Interviewer: The target is a DUF5071 domain-containing protein from an unclassified Acidovorax.

Target sequence: MIFDQLVALLDKPNDEVWGLIWSDDALAILERHHELLIPEILIAWKQWPMNRQEHLACILGEVGSEDERLLIIELMLAPDPAVRHRAEEALNEHVMTVDIAKRAVPTATGFKF

Starting minibinder sequence: SIEREYTRRKIAKLEDRIARLQRVLRELDEAGDDSAAVTTLKAMLRVRLAQAQEGLAANQAKL

In silico complex, binder last:
């Protein structure tokens, strides 16, 4: 299952190899399958260990969907301060991703994610 | 523009990533550990370094 593949990557140890190798692989899976994965993550993430939550927050921000925005906002309220910090960084990334997708049209002919 | 700002942010992330990859590779080379596990890790890191350098150049070309 693609969800199990993502979780296995998010569960890699929190060291330099995570940041240099496994986070890229996790992000690639998330970007490719986000329409399936993010709704499942929204249901499950509060039961996840803190290491997995922090790694999740590290890879959010580049999808730009409404489900991604909701997930980031929920993680900004997580009990662990490291998770909240990563979620705040993810929100900043998400805003830029959305603005690029809208092409910053002044007349607000918006489109939905 | 927002597109240029996003590109500059990606460049900064890639520069930081390249510097960390180079530092870790240097530390592993200086440690002198010839085990198969460390040799494999160095090989993986070198591939990721080359990819990050290619990504940096591609993003710099957008500016």
């Amino acid at each position: 299952m693609i969800f199990d593949q993502l979780v296995a990557l998010l569960d890699k140890p929190n060291d330099e190899v995570w940041g240099l190798i496994w986070s890229d692989d996790a992000l690639a899976i998330l970007e490719r399958h986000h329409e399936l994965l993010i709704p499942e993550i929204l249901i499950a993430w509060k039961q996840w260990p803190m290491n997995r939550q922090e790694h999740l927050a590290c890879i959010l921000g580049e999808v730009g969907s409404e489900d991604e925005r909701l997930l980031i906002i929920e993680l900004m309220l997580a009990p662990d301060p490291a998770v909240r910090h990563r979620a705040e960084e993810a929100l900043n990334e998400h805003v830029m991703t959305v603005d690029i997708a809208k092409r910053a049209v002044p007349t607000a002919t918006g489109f939905k994610f | 523009s927002i597109e240029r700002e996003y590109t500059r942010r990606k460049i900064a992330k890639l520069e930081d990533r390249i510097a960390r990859l180079q530092r870790v590779l240097r530390e592993l080379d200086e440690a002198g550990d010839d085990s198969a596990a460390v040799t494999t890790l160095k090989a993986m890191l070198r591939v990721r370094l080359a990819q990050a350098q290619e990504g940096l150049a591609a993003n710099q070309a957008k500016l």

Designer: All structures and effects on binding here are computed predictions, not measurements.

Interviewer: The first candidate is Y6N, in the binder's first helix, where Y6 lies against target M96 and I100. What happens?

Designer: Predicted binding is reduced, and the binder has no reliable placement. Asparagine is probably too small and polar to cover those hydrophobic side chains as the ring does.

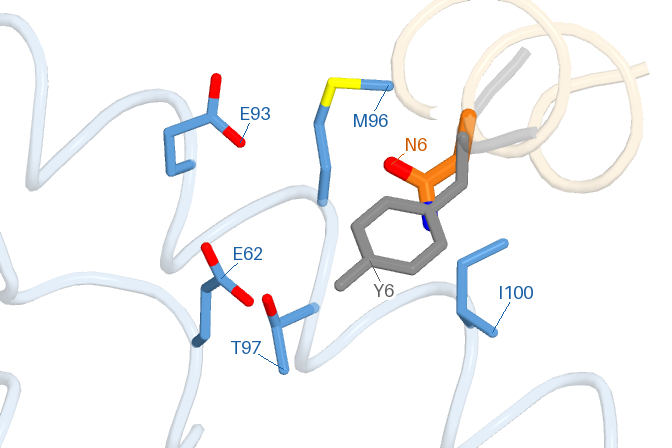
Y6N near target M96 and I100, with the old side chain gray, the new one orange and target residues blue. Each close-up shows one of several predicted models, with close polar atoms joined by dashes; the discussion ignores those that don't recur across predictions.

Interviewer: What about L21A, in the same helix? The binder's leucine touches target L20.

Designer: That is predicted to improve binding, making this the best design so far. Alanine still touches target L20, while binder R20 trades its contact there for a salt bridge with target E16. A smaller side chain may let the helix settle more comfortably.

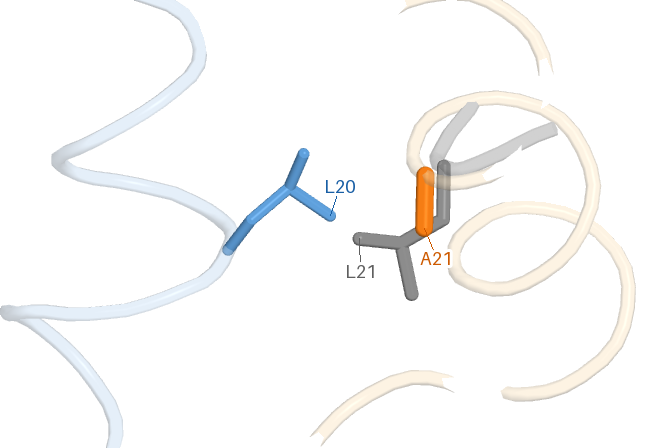
L21A beside target L20.

Interviewer: Next is E3P+R48T. Binder E3 touches target I100 and R103. R48, in the second helix, rests on target I21, hydrogen-bonds to its backbone and forms a salt bridge with D25.

Designer: Predicted binding is greatly reduced, with no dependable docking arrangement. Threonine lacks arginine's reach and charge, and proline can disturb a helix, so either could be responsible.

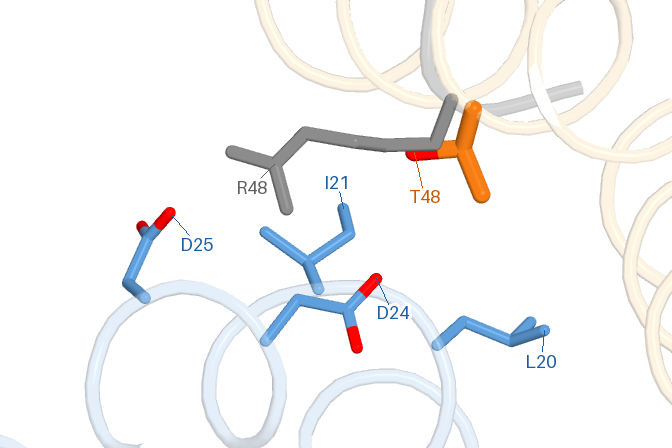
R48T near target I21, D24 and D25.

Interviewer: And E3I alone, replacing that glutamate beside target I100 and R103?

Designer: Predicted binding is essentially unchanged, so the swap is not kept. Isoleucine only grazes I100, which suggests the glutamate's contacts contribute little.

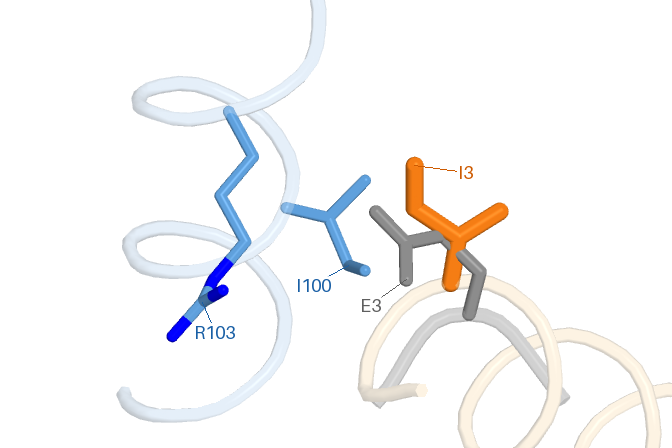
E3I beside target I100 and R103.

Interviewer: Now E3I returns in E3I+R9H. Binder R9, in the first helix, forms a salt bridge with target E93 and leans on M96.

Designer: This candidate is predicted to bind more tightly and becomes the best design so far. Histidine hydrogen-bonds to E93 and keeps the M96 contact, though binder I2 loses its own contact with M96. Since E3I alone is neutral, R9H likely supplies the gain, perhaps because a compact polar ring suits both neighbors.

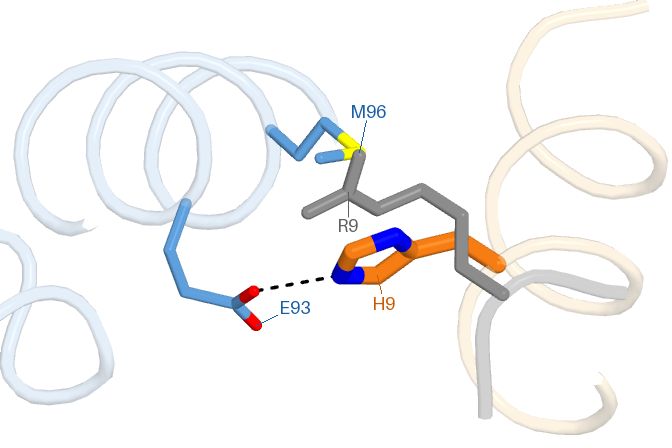
R9H with target E93 and M96.

Interviewer: What about I3V+V24L, at opposite ends of the first helix? Binder I3 brushes target I100, and V24 now touches target E16.

Designer: The pair is predicted to boost binding, and both swaps join the best design so far. V3 meets target R103, and L24 reaches target L20. Pairing leucine with leucine is a plausible benefit, but neither swap can take sole credit.

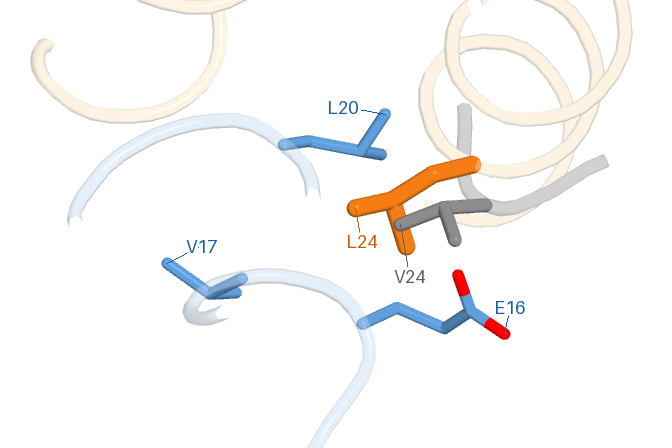
V24L near target E16, V17 and L20.

Interviewer: Y6L puts an aliphatic side chain where the binder's tyrosine covers target M96 and I100. How does it fare?

Designer: It is predicted to impair binding severely. Leucine keeps I100 but loses M96. Binder I2 picks up I100, while binder R20 loses target L20. Taken with Y6N, this suggests the site needs the ring's breadth, and hydrophobicity alone is insufficient.

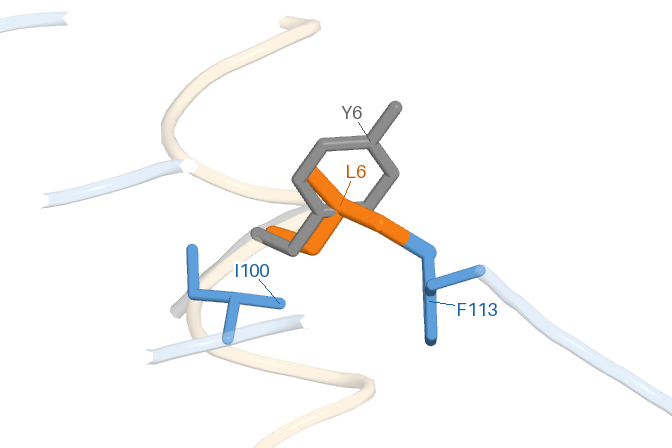
Y6L near target I100 and F113, with the old binder overlaid on the new pose.

Interviewer: Next comes A21K+L45A. Binder A21 touches target L20, and L45, in the second helix, contacts target L20 and I21.

Designer: Predicted binding is sharply reduced, and the binder's position becomes uncertain. Lysine brings bulk and charge to a hydrophobic patch while alanine takes away cover, and either could hurt.

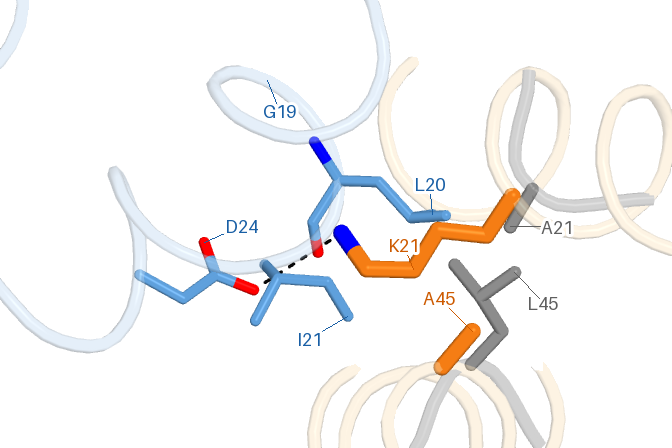
A21K+L45A around target L20 and I21.

Interviewer: R48E reverses the charge of the binder arginine that engages target I21 and D25. What follows?

Designer: The swap is predicted to be very damaging. The arginine's contacts vanish, glutamate sits near the similarly charged target D24, and binder L24 loses target L20. Repulsion from this acidic patch is a likely cause.

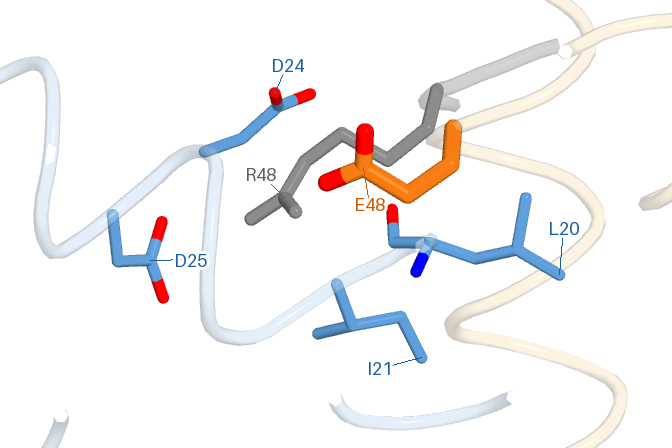
R48E near target I21, D24 and D25.

Interviewer: And R20F? This first-helix arginine forms a salt bridge with target E16 and also lies along target L20.

Designer: That candidate is predicted to bind far more weakly, with no convincing bound arrangement. Phenylalanine could suit a leucine neighbor, but it cannot pair with E16, and its rigid ring may fit poorly.

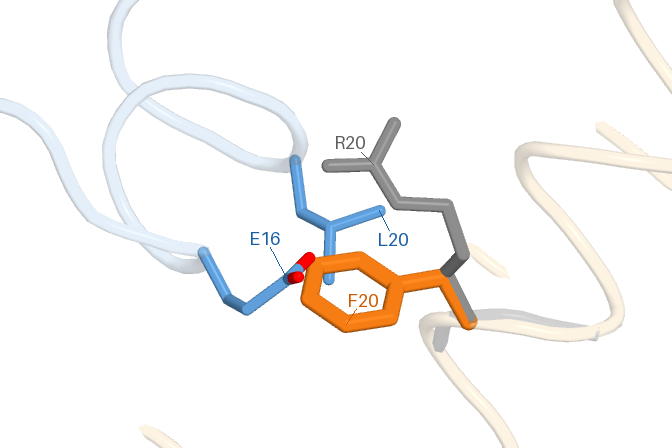
R20F near target E16 and L20, with the variant overlaid on the earlier pose.

Interviewer: What does R48K do to the binder's hold on target I21 and D25?

Designer: It is predicted to be tolerated, with no clear gain, so arginine stays. Lysine loses the backbone hydrogen bond but touches I21 and forms salt bridges with target D24 and D25. A long, positive side chain seems to matter more than that particular hydrogen bond.

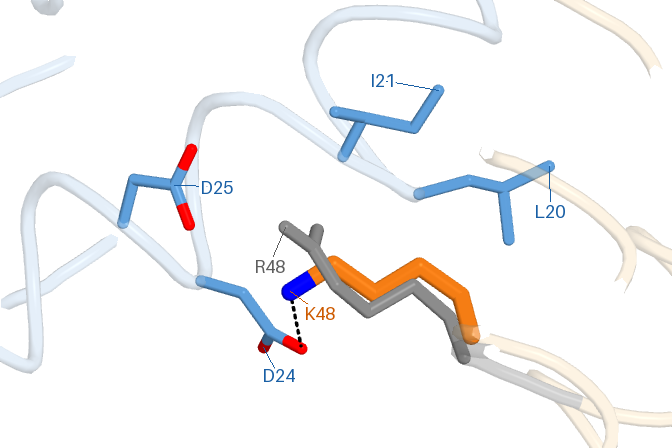
R48K with target I21, D24 and D25.

Interviewer: Then L24Q+R48Q. Binder L24 contacts target L20, and R48 again starts out against I21 and D25.

Designer: Together they are predicted to diminish binding greatly, leaving the complex poorly defined. Glutamine cannot form a salt bridge at 48 and makes 24 more polar, but their effects cannot be separated.

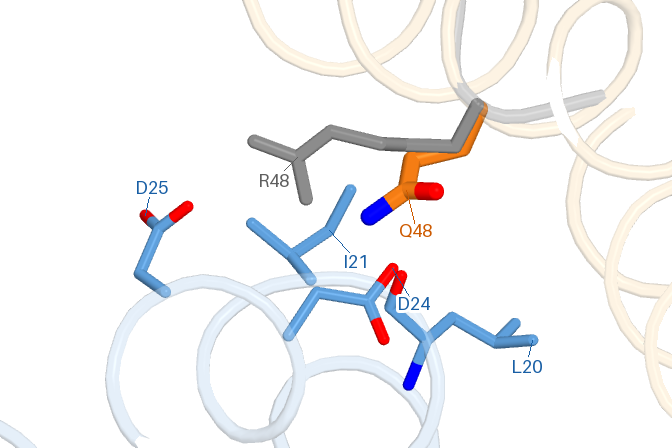
R48Q near target I21, D24 and D25, with the variant overlaid on the earlier pose.

Interviewer: How about L41S+R48S, both in the second helix? Binder L41 rests against target V17, and R48 spans I21 and D25.

Designer: Predicted binding is heavily reduced, and no trustworthy placement emerges. Small, polar serines probably replace neither the hydrophobic contact nor the charge pairing. This does not establish how much L41 matters alone.

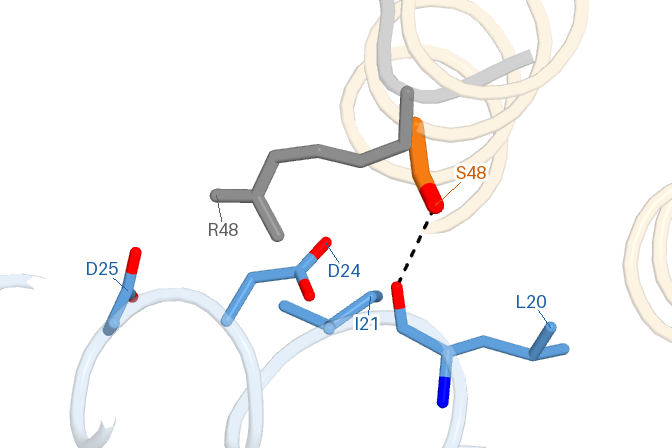
R48S near target I21, D24 and D25.

Interviewer: Next is V3K+L45A. Binder V3 touches target R103, while L45 covers target L20 and I21.

Designer: This pair is predicted to be highly damaging, with the docking unresolved. Lysine might repel R103. However, L45A also appears in the earlier unfavorable pair, which makes lost hydrophobic cover a suspect.

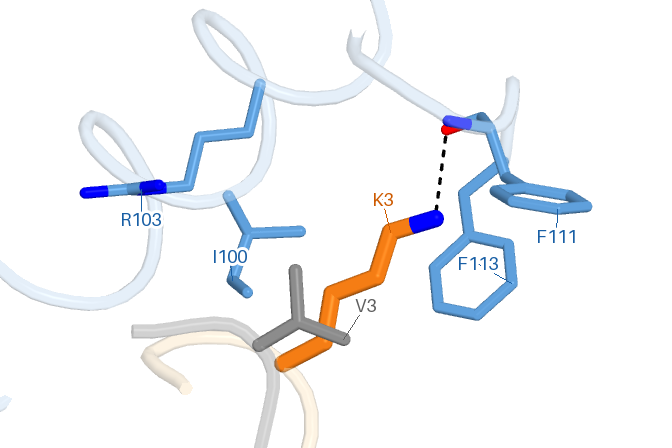
V3K near target I100 and R103.

Interviewer: What about I2W+A21W? Binder I2 now touches target R103, and A21 sits against target L20.

Designer: The candidate is predicted to bind much more weakly and has no credible pose. Crowding at 21 would fit the earlier preference for alanine over leucine, though the tryptophan at 2 could also contribute.

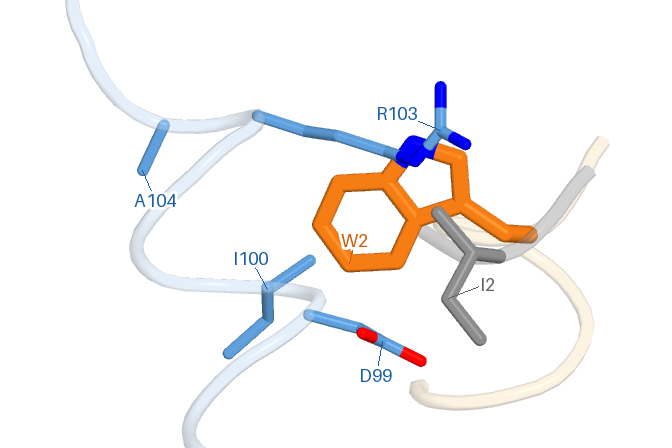
I2W near target I100 and R103, with the variant overlaid on the earlier pose.

Interviewer: M44Y+L45N changes neighbors in the second helix. Binder M44 contacts target I21 and W22, and L45 contacts L20 and I21.

Designer: Predicted binding is again greatly reduced, and the interface cannot be described reliably. A rigid ring and a polar amide may each be a poor match for this hydrophobic surface.

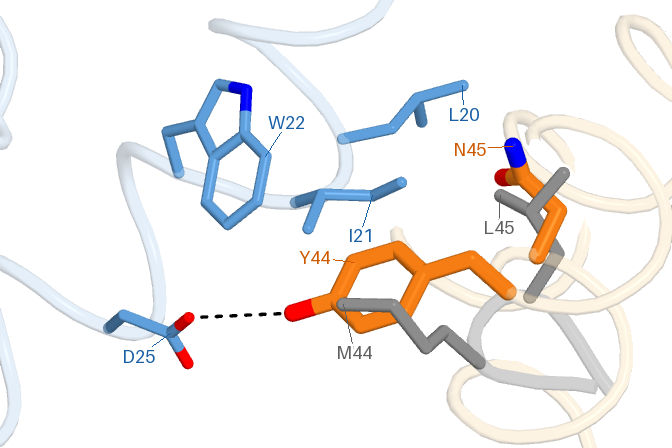
M44Y+L45N around target L20, I21 and W22.

Interviewer: And V3L, enlarging the binder valine next to target R103?

Designer: Predicted binding is about unchanged, so valine remains. Leucine still touches R103, suggesting some freedom at this position. Binder L24 loses its contact with target L20 without an evident cost, which the contacts do not explain.

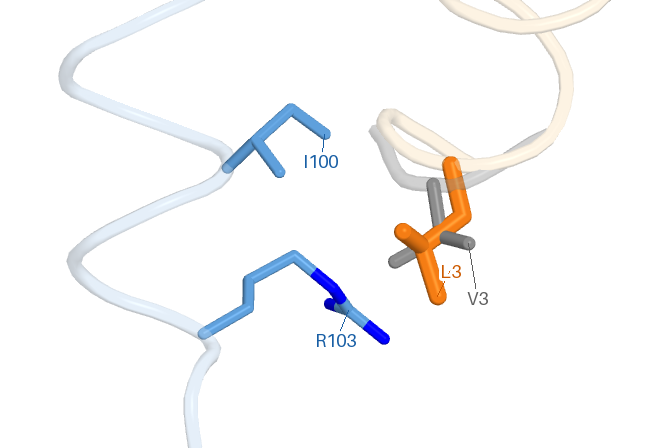
V3L beside target I100 and R103.

Interviewer: What does M44Y do by itself, where the binder's methionine meets target I21 and W22?

Designer: Even alone, it is predicted to impair binding strongly. Tyrosine keeps I21 but loses W22, and binder R20 loses target L20. Methionine's flexibility probably lets it fit both neighbors. The previous pair's decline therefore cannot be pinned on L45N.

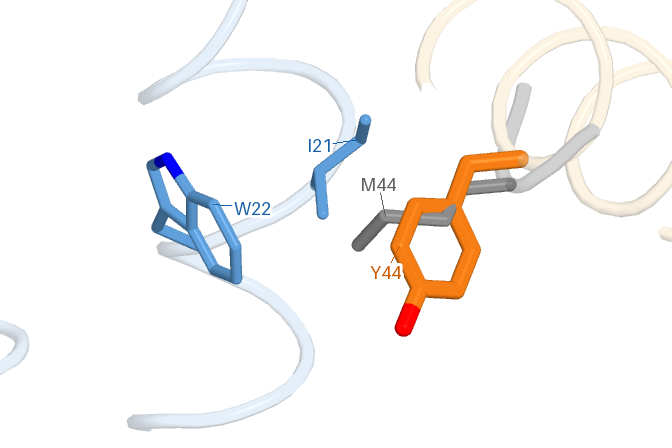
M44Y with target I21 and W22.

Interviewer: Now R20I+L45D. Binder R20 engages target E16 and L20, and L45 lies against target L20 and I21.

Designer: These swaps are predicted to diminish binding drastically, and no well-supported complex forms. Isoleucine cannot make the salt bridge, while aspartate puts a charge against hydrophobic residues. Either may account for the loss.

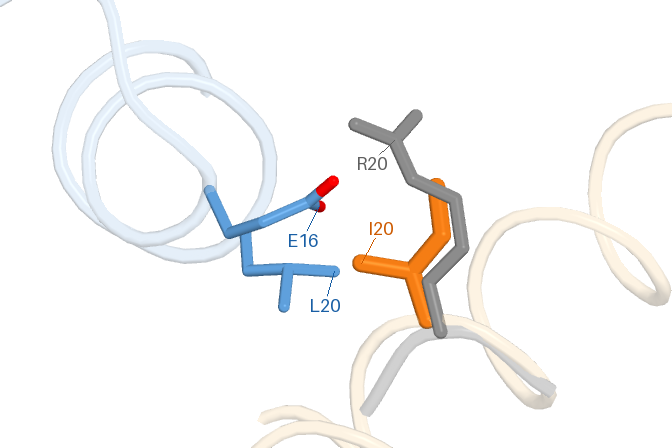
R20I near target E16 and L20, with the variant overlaid on the earlier pose.

Interviewer: Which design comes out best overall?

Designer: The one carrying E3V+R9H+L21A+V24L relative to the start. Its predicted binding is greatly improved, and its interface is modelled with confidence.

Final sequence: SIVREYTRHKIAKLEDRIARAQRLLRELDEAGDDSAAVTTLKAMLRVRLAQAQEGLAANQAKL

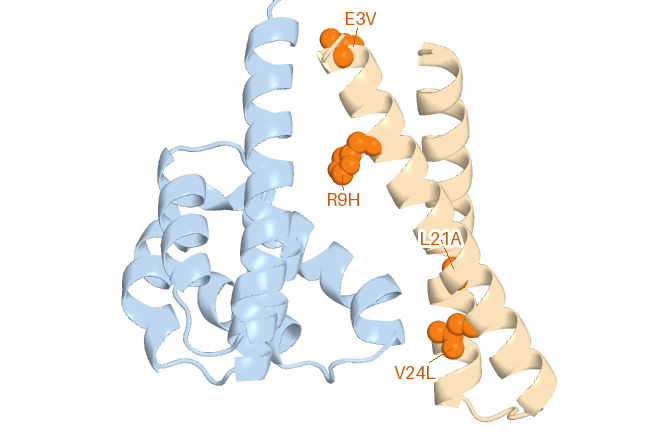
The whole final complex, with the target pale blue, the binder pale orange and side chains that differ from the start as orange spheres.

Interviewer: What does this target want from a binder?

Designer: The predictions favor a fitted hydrophobic surface over target V17, L20, I21 and W22. On the binder, that means small alanine at 21, flexible methionine at 44, and leucines at 24, 41 and 45, although those leucines are only ever changed alongside other residues.

Around that patch, they favor positive side chains facing the target's acids: arginine or lysine at binder 48 for D25, and arginine at 20 for E16. Binder K13, R17 and R23 also form salt bridges, with target E62 and E93, D24, and E16 respectively, but their importance is untested.

Toward the start of the first helix, they favor tyrosine at binder 6 across target M96 and I100, and histidine at 9 beside E93 and M96. Position 3 is more forgiving, accepting valine or leucine.

They argue against replacing the ring at binder 6 with a smaller side chain, putting tyrosine at 44 or phenylalanine at 20, and placing an acid at 48. Less directly, they discourage bulk at 21, neutral side chains at 48, and small or polar ones at 45.